This site on cytotoxic T-lymphocyte protein 4 (CTLA-4) from colubroid snakes presents aromatic and aliphatic side chains, drawn from strands and an adjoining helical segment, alongside charged groups and exposed backbone. A binder must cover the nonpolar surface without leaving those polar neighbours buried and unpaired. The starting design is a helical minibinder of 63 residues.

Target: MEVTQPAFMMVKISEAAHFECEIKNLGNAEDLTVTLFKEDNGSIEICASAFTRDGIILGHQKENHRCQVYPGHDWVNVTVLGLQSSDAGLYICQIERISPPPYYPVKGKGTQLFVIVSHREGKFHSELSKLMIVAEKSHDEL

Starting binder: SRSRRERWIEIAYELFEAAEDNPGKLREVFSQITDPEDRVEFMEVLVEVFNIQGESPARRAAQ

Folding the sequences together gives this model.
């Protein structure tokens, strides 16, 4: 079982970040968890939820107005709302196989989140956006 | 080290100022950086400069 996530994400201030965590080689796993961590002098838990392979949320999600989890068959979207400049940084998606045994945790390689505060649209902004696409392709070739 | 980051900040300001007249220059400079970790750091510098330049128009007059 492996998890992949986008290497780079650029989101405007006050908007939402959609961390799409893709699960590969799910096998016969039935019950799973997702946890999104921010790496900031240690791992800070941002959001966590349990779900089934059929995309059904298990149990009660914490009341977290900034975080929403949308699971699917071989993916989970973790959405963080209302971004601020301080939210920029590295985010790790962790998927845990809970059932059936064996227990098996996996982490993605991380998403580097950039927060755009400037509302200035121009050539620099458009080229910066294109650069994120170029960087993603180069990152995958590694 | 910190001295490389300071050089990259200067380059990023130059790229921001040149963007309207030479938009392809940013990709050209980025292509010269091949190490993935260095590319992340360079992108951080680019975004930092973009955010500063967009928030404080008066800083150009002070330069």
């Amino acid at each position: 079982m492996e998890v992949t996530q986008p290497a780079f994400m650029m989101v405007k201030i006050s908007e939402a970040a959609h961390f799409e965590c893709e699960i590969k080689n799910l096998g016969n796993a039935e019950d799973l968890t997702v946890t999104l961590f921010k790496e900031d002098n240690g791992s800070i838990e941002i959001c966590a939820s349990a779900f089934t392979r059929d995309g059904i949320i298990l149990g009660h999600q914490k009341e977290n107005h900034r975080c929403q989890v949308y699971p699917g068959h071989d993916w989970v979207n973790v959405t963080v709302l209302g971004l601020q400049s301080s939210d920029a940084g590295l985010y790790i998606c962790q998927i845990e196989r809970i059932s059936p045994p064996p227990y098996y945790p996996v982490k993605g390689k991380g998403t580097q989140l950039f927060v755009i505060v400037s509302h200035r649209e121009g050539k620099f902004h458009s080229e910066l956006s294109k650069l994120m696409i170029v960087a993603e392709k180069s990152h995958d070739e590694l | 080290s910190r001295s490389r980051r300071e050089r990259w900040i200067e380059i990023a300001y130059e790229l921001f100022e040149a963007a309207e007249d030479n938009p392809g220059k940013l990709r050209e400079v980025f292509s010269q950086i091949t190490d993935p970790e260095d590319r992340v750091e360079f992108m951080e510098v680019l975004v930092e400069v973009f955010n500063i330049q967009g928030e404080s128009p008066a800083r150009r007059a002070a330069q």

Every structure and outcome here is a computed prediction, and none comes from an assay. Each round mutates the best binder so far, called the incumbent, and compares the variant with it.

## Round 1: positions 12 and 30

A12F enlarges a helix 1 alanine that only grazes target F124, and F30M replaces a helix 2 ring resting on target L131 and A135. The pair is predicted to destabilize the complex severely. No reliable binding geometry emerges, so crowding at 12 and loss of the ring at 30 remain only possible causes. The starting design stays the incumbent.

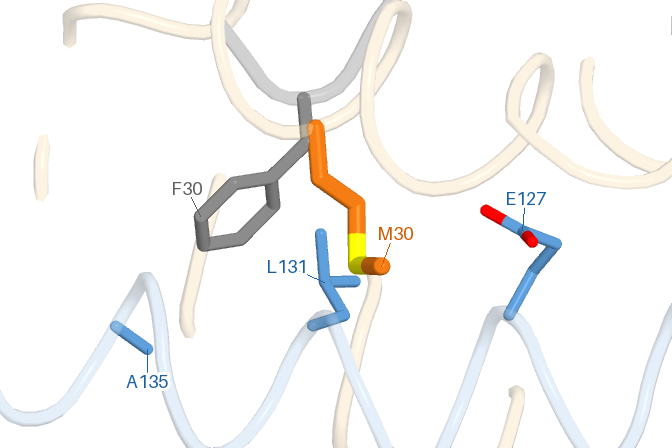
F30M near target E127, L131 and A135, with the variant overlaid on the earlier pose, the old side chain gray, the new one orange and target residues blue. The close-ups each come from a single predicted structure, whose polar contacts are dashed; a bond that most other predictions lack is treated as absent in the text.

## Round 2: positions 16, 19 and 47

In helix 1, F16L changes a contact with target R120 and F124, and A19M one with target K123 and F124. In helix 3, V47F enlarges a valine lying against target F114 and I116. Predicted affinity is much lower, and the mutations are dropped. The variant cannot be placed with confidence; a ring may be too bulky at 47, but no mutation is isolated.

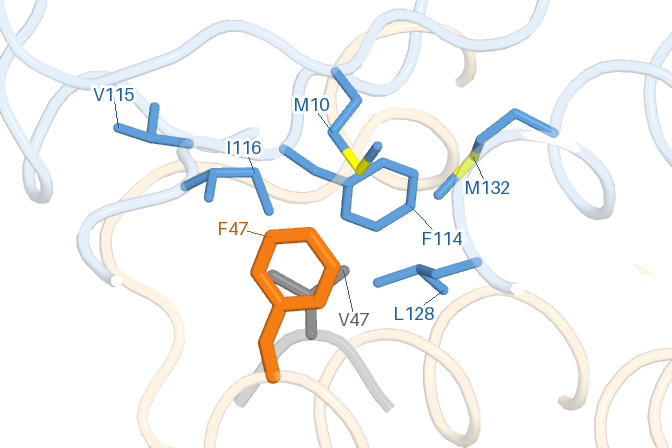
V47F near target F114, I116 and L128, with the variant overlaid on the earlier pose.

## Round 3: positions 19, 26 and 50

A19E and L26K put charges where the binder touches target K123 and F124, and target E127 and L131, respectively. F50Y adds a hydroxyl to a helix 3 ring that meets target I116, S118, F124 and H125. Predicted affinity is lower, so the incumbent stands. In a shifted pose, binder K26 forms a salt bridge with target E127 and binder Y50 hydrogen-bonds to the backbone of target R120, while binder E19 scarcely reaches target K123. The polar gains may not repay the desolvation and altered packing.

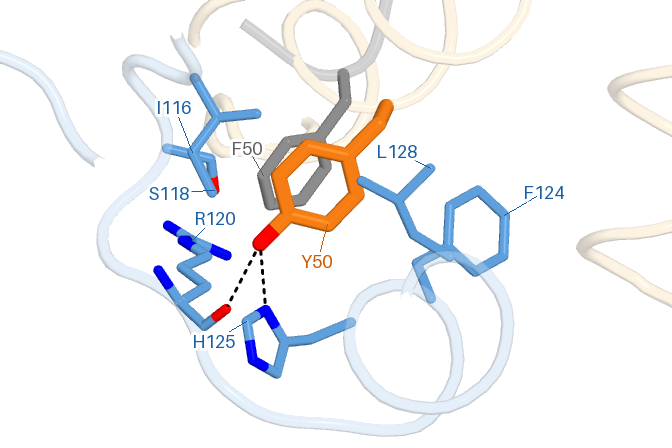
F50Y among target I116, R120, F124 and H125.

## Round 4: positions 20 and 30

E20K reverses the charge of a helix 1 glutamate that hydrogen-bonds to the backbone of target K123. F30Y adds a hydroxyl to the ring on target L131 and A135. The complex is predicted to be far less stable, and neither is kept. With no trustworthy pose, repulsion from target R120 and K123 and a poorly accommodated hydroxyl are both conjectures.

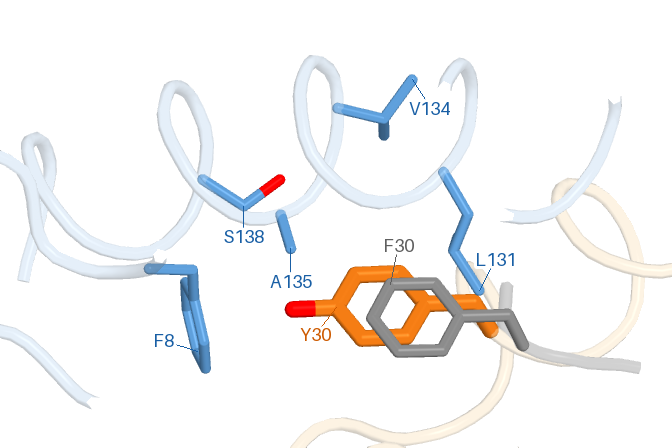
F30Y beside target L131, V134 and A135.

## Round 5: positions 36, 39 and 47

In helix 3, P36T replaces a proline touching target L142, R39K an arginine hydrogen-bonded to target S138, and V47L the valine on target F114 and I116. Predicted affinity falls sharply, leaving the incumbent in place. No dependable pose shows why, although both larger residues tried at 47 have now appeared in strongly disfavored combinations.

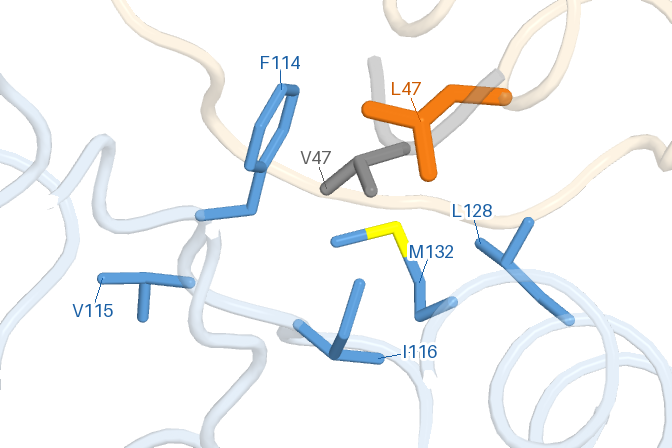
V47L near target F114, I116 and L128.

## Round 6: positions 43 and 46

M43F stiffens a helix 3 side chain surrounded by target F8, F114, M132 and A135. L46K charges a nearby position that lies against target F124 and L128. These mutations are predicted to destabilize the complex greatly and are discarded. The binder has no well-defined placement. Burying a lysine against nonpolar residues is a plausible cost, though its share is not separated.

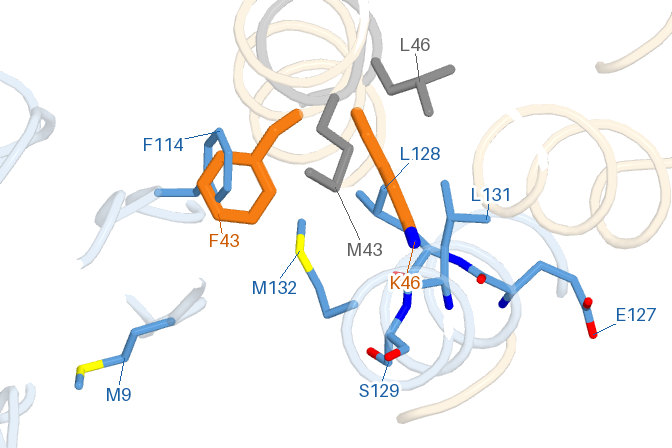
M43F and L46K near target F114, L128, L131 and M132, with the variant overlaid on the earlier pose.

## Round 7: position 19

A19F puts an aromatic ring in place of the methyl group touching target K123 and F124. It is predicted to stabilize the complex and gives a new incumbent. Binder F19 keeps both partners and reaches target E127, probably covering surface that alanine leaves open. Nearby packing reorganizes: binder R27, F30 and M43 gain target L131, V134 and L128, respectively, while binder F16 loses target R120 and F124.

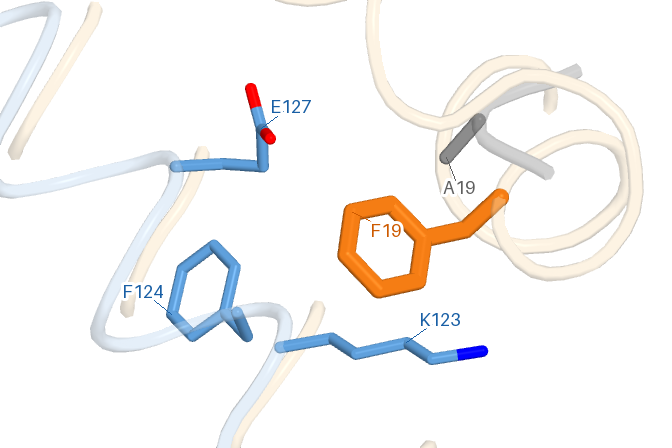
A19F against target K123, F124 and E127.

## Round 8: positions 20 and 44

E20D shortens a glutamate that has no persistent target contact in the incumbent. E44R reverses the charge of a helix 3 residue hydrogen-bonded to target Q112. Predicted affinity is higher, and both mutations join A19F. Binder D20 forms a salt bridge with target R120. Binder R44 retains the bond to target Q112, lies against target G89 and F114, and hydrogen-bonds to the backbone of target G89 and L113. Arginine's reach and hydrogen-bond donors suit exposed carbonyls, but either mutation could supply the gain.

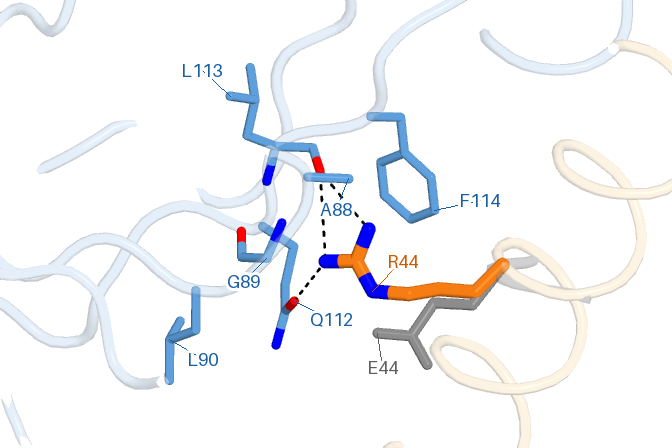
E44R beside target G89, Q112, L113 and F114.

## Round 9: position 50

F50L exchanges a ring, now resting on target F124, for a smaller branched side chain. Predicted affinity is much lower, and the mutation is not retained. No credible pose results. In this incumbent, the ring may provide packing that leucine alone cannot replace.

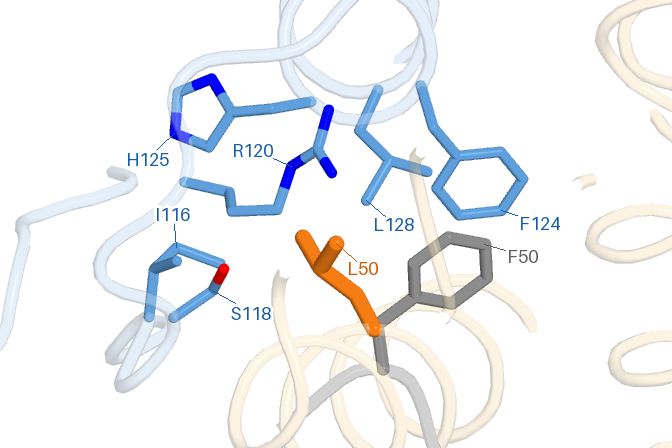
F50L near target I116, F124, H125 and L128.

## Round 10: positions 43, 44 and 50

M43W enlarges the residue enclosed by target F8, F114, L128, L131 and M132. R44Q removes the arginine bonded to target G89, Q112 and L113, and F50L again replaces the ring on target F124. The set is predicted to destabilize the complex heavily and is set aside. Its geometry is unresolved, and because F50L alone has a similar effect, little can be inferred about the tryptophan or glutamine.

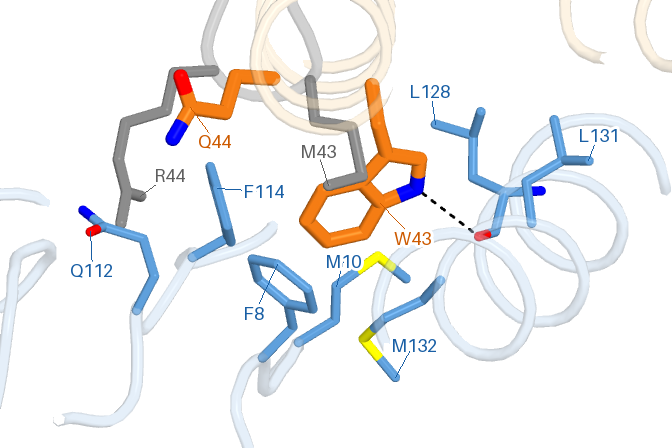
M43W and R44Q near target F8, Q112, F114 and M132.

## Round 11: positions 20 and 39

D20E lengthens the aspartate paired with target R120, while R39I removes the side chain that hydrogen-bonds to target S138. Predicted affinity drops steeply, so the incumbent is unchanged. The pose is too uncertain to interpret. Isoleucine cannot make the arginine's hydrogen bond, and earlier incumbents tolerate E20, which casts some suspicion on R39I.

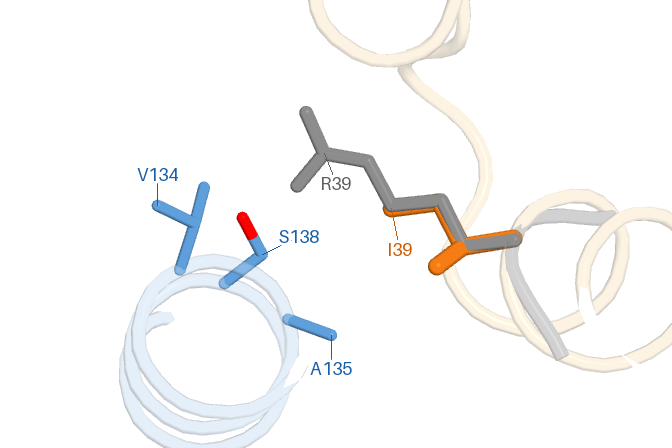
R39I near target V134, A135 and S138.

## Round 12: positions 50 and 52

F50L, at the contact with target F124, is combined with I52A, which trims a helix 3 residue lacking a lasting target contact. The complex is predicted to be much less stable, and the pair is rejected. Binder L50 touches target I116, F124 and H125, and binder A52 still has no steady partner. Binder M43 loses target L128 and L131 while other contacts form, so the contacts do not clearly explain so large a loss.

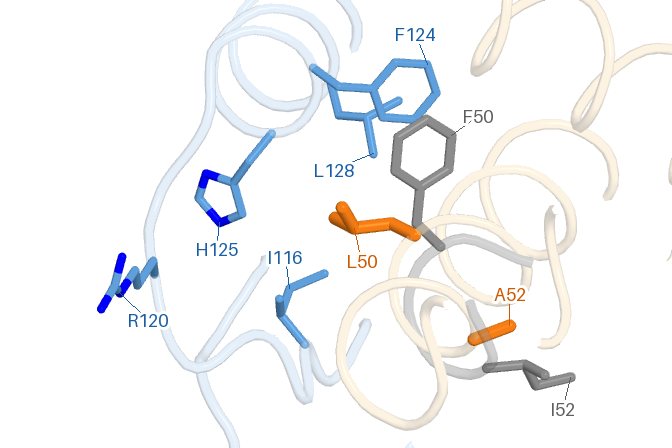
F50L and I52A, with target I116, F124 and H125 drawn.

## Round 13: position 43

M43F alone replaces the flexible methionine among target F8, F114, L128, L131 and M132. It is predicted to destabilize the complex, and the incumbent remains. Binder F43 keeps those partners and adds target A135, but binder R44 loses target G89 and binder P23 trades target E127 for K123. The rigid ring may fit locally while straining the surrounding arrangement in this background.

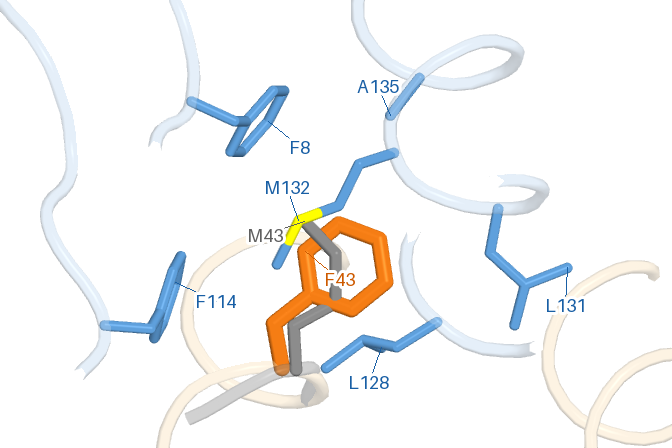
M43F among target F8, F114, L128, M132 and A135.

## Round 14: positions 20, 43 and 50

D20E alters the salt-bridge partner of target R120, M43F the residue set between target F114 and M132, and F50L the ring on target F124. Together they are predicted to stabilize the complex, and all three pass into the incumbent.

The pose shifts. Binder F43 meets target F8, F114, L131, M132 and A135, and binder L50 meets target F124 and H125. Binder F16, L26 and L46 gain target F124, L131 and L128, respectively, whereas the salt bridge and binder R44's contacts with target G89 disappear. M43F and F50L each lower predicted affinity alone, so a ring at 43 and a smaller residue at 50 may jointly let helix 3 settle differently. A contribution from D20E cannot be excluded.

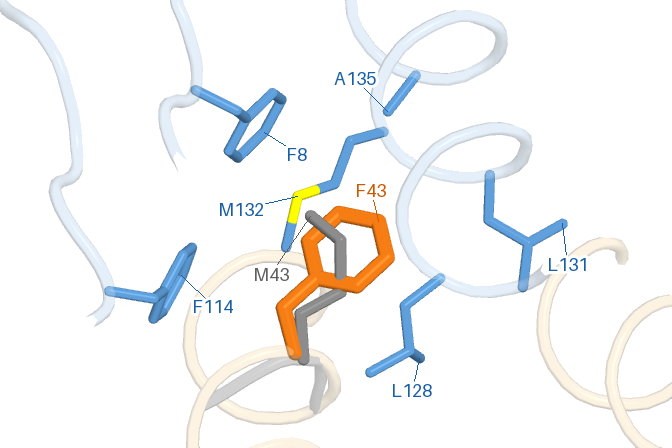
M43F with target F8, F114, L131, M132 and A135.

## Round 15: positions 17, 42 and 45

E17D in helix 1 and F42L and V45L in helix 3 change residues with no sustained target contact. Predicted affinity is lower, and none is adopted. The replacements also stay clear of the target, but binder F30 loses target V134. Altered packing within the binder may be responsible, though the contacts offer little explanation.

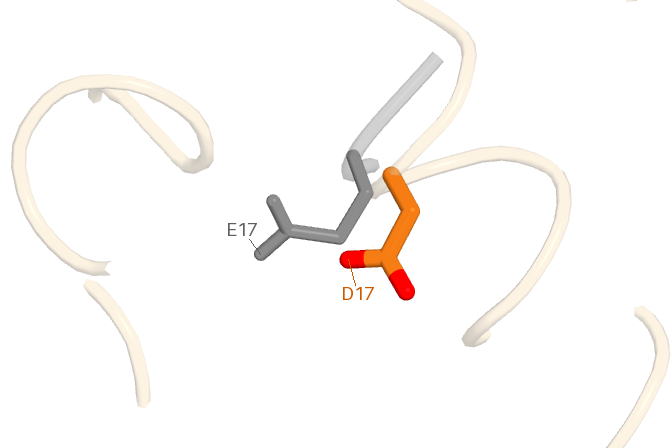
E17D, with no target residue close enough to draw.

## Round 16: positions 53, 54 and 56

Q53E at the end of helix 3 and G54P and S56E in the following loop replace residues that do not steadily touch the target. They are predicted to destabilize the complex, so the incumbent holds. None gains a contact. Binder F43 picks up target L128, but binder E55 loses its hydrogen bond to the backbone of target H125, suggesting a reshaped loop.

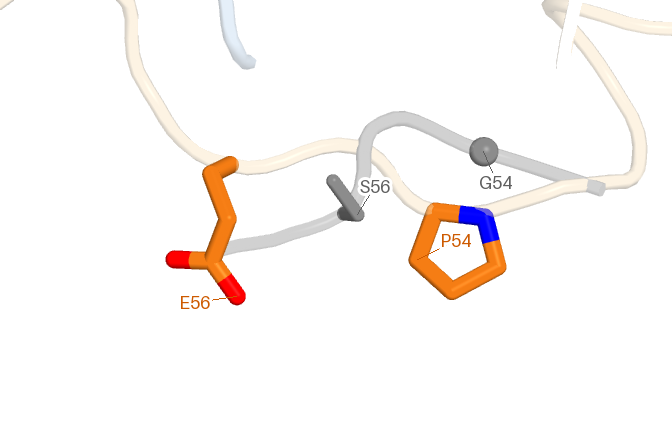
S56E and G54P, with no target residue near enough to show.

## Round 17: position 54

G54P alone replaces the loop glycine, which has no regular target partner. Predicted affinity is far lower, and the glycine is kept. Binder F43 again gains target L128, but binder E55 loses its bond to target H125, and both binder E55 and L46 lose target F124. Proline probably forbids a backbone conformation that positions E55. The two added glutamates of round 16 appear to soften this penalty, for reasons the contacts do not reveal.

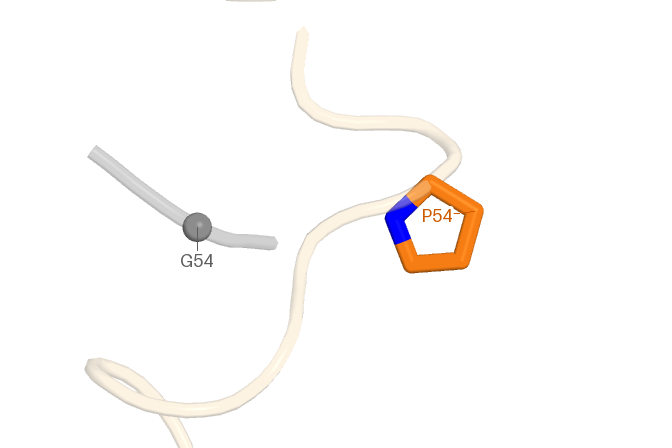
G54P, with the old binder overlaid on the new pose and no target residue close enough to draw.

## The resulting binder

The best design is the incumbent from round 14. It carries A19F, M43F, E44R and F50L, with position 20 back at glutamate. Its interface is modelled with confidence, and its predicted affinity is far higher than that of the starting design.

Final binder: SRSRRERWIEIAYELFEAFEDNPGKLREVFSQITDPEDRVEFFRVLVEVLNIQGESPARRAAQ

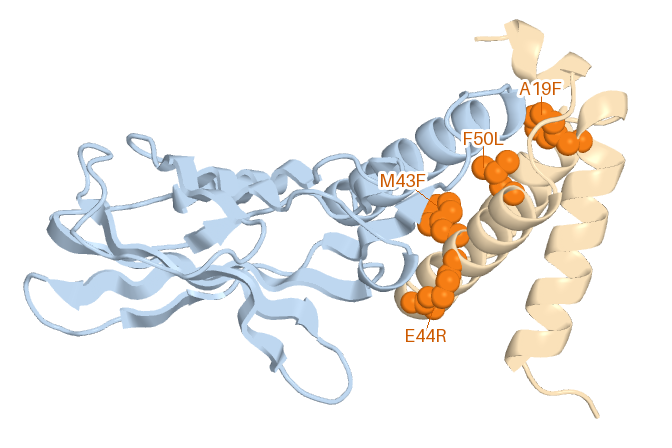
The whole final complex, with the target pale blue, the binder pale orange and side chains that differ from the start as orange spheres.

## What the predictions favor at this site

The predictions favor a continuous nonpolar face. Binder F16, F19, L26, L46 and L50 gather around target F124, with the aromatic ring at 19 the only mutation shown to raise predicted affinity by itself. Binder F30 covers target L131, V134 and A135, and the compact binder V47 lies on target F114 and I116. Binder F43 bridges the target's strands and helical segment, but is favored only in company with L50 and E20, so these positions are best chosen together.

Polar groups serve at the rim, where binder N51 bonds to the backbone of target V115 and V117, and binder E55 to that of target G122 and H125. Binder R44 arrives in a favorable pair, yet is not among the final interface's main contacts, and the salt bridge to target R120 proves dispensable.

The clearest thing to avoid is proline in place of binder G54. Charges at binder positions 19, 26 and 46, larger residues at 47, and replacements of binder F30 or R39 also look unfavorable, although each is seen only in combination with other mutations.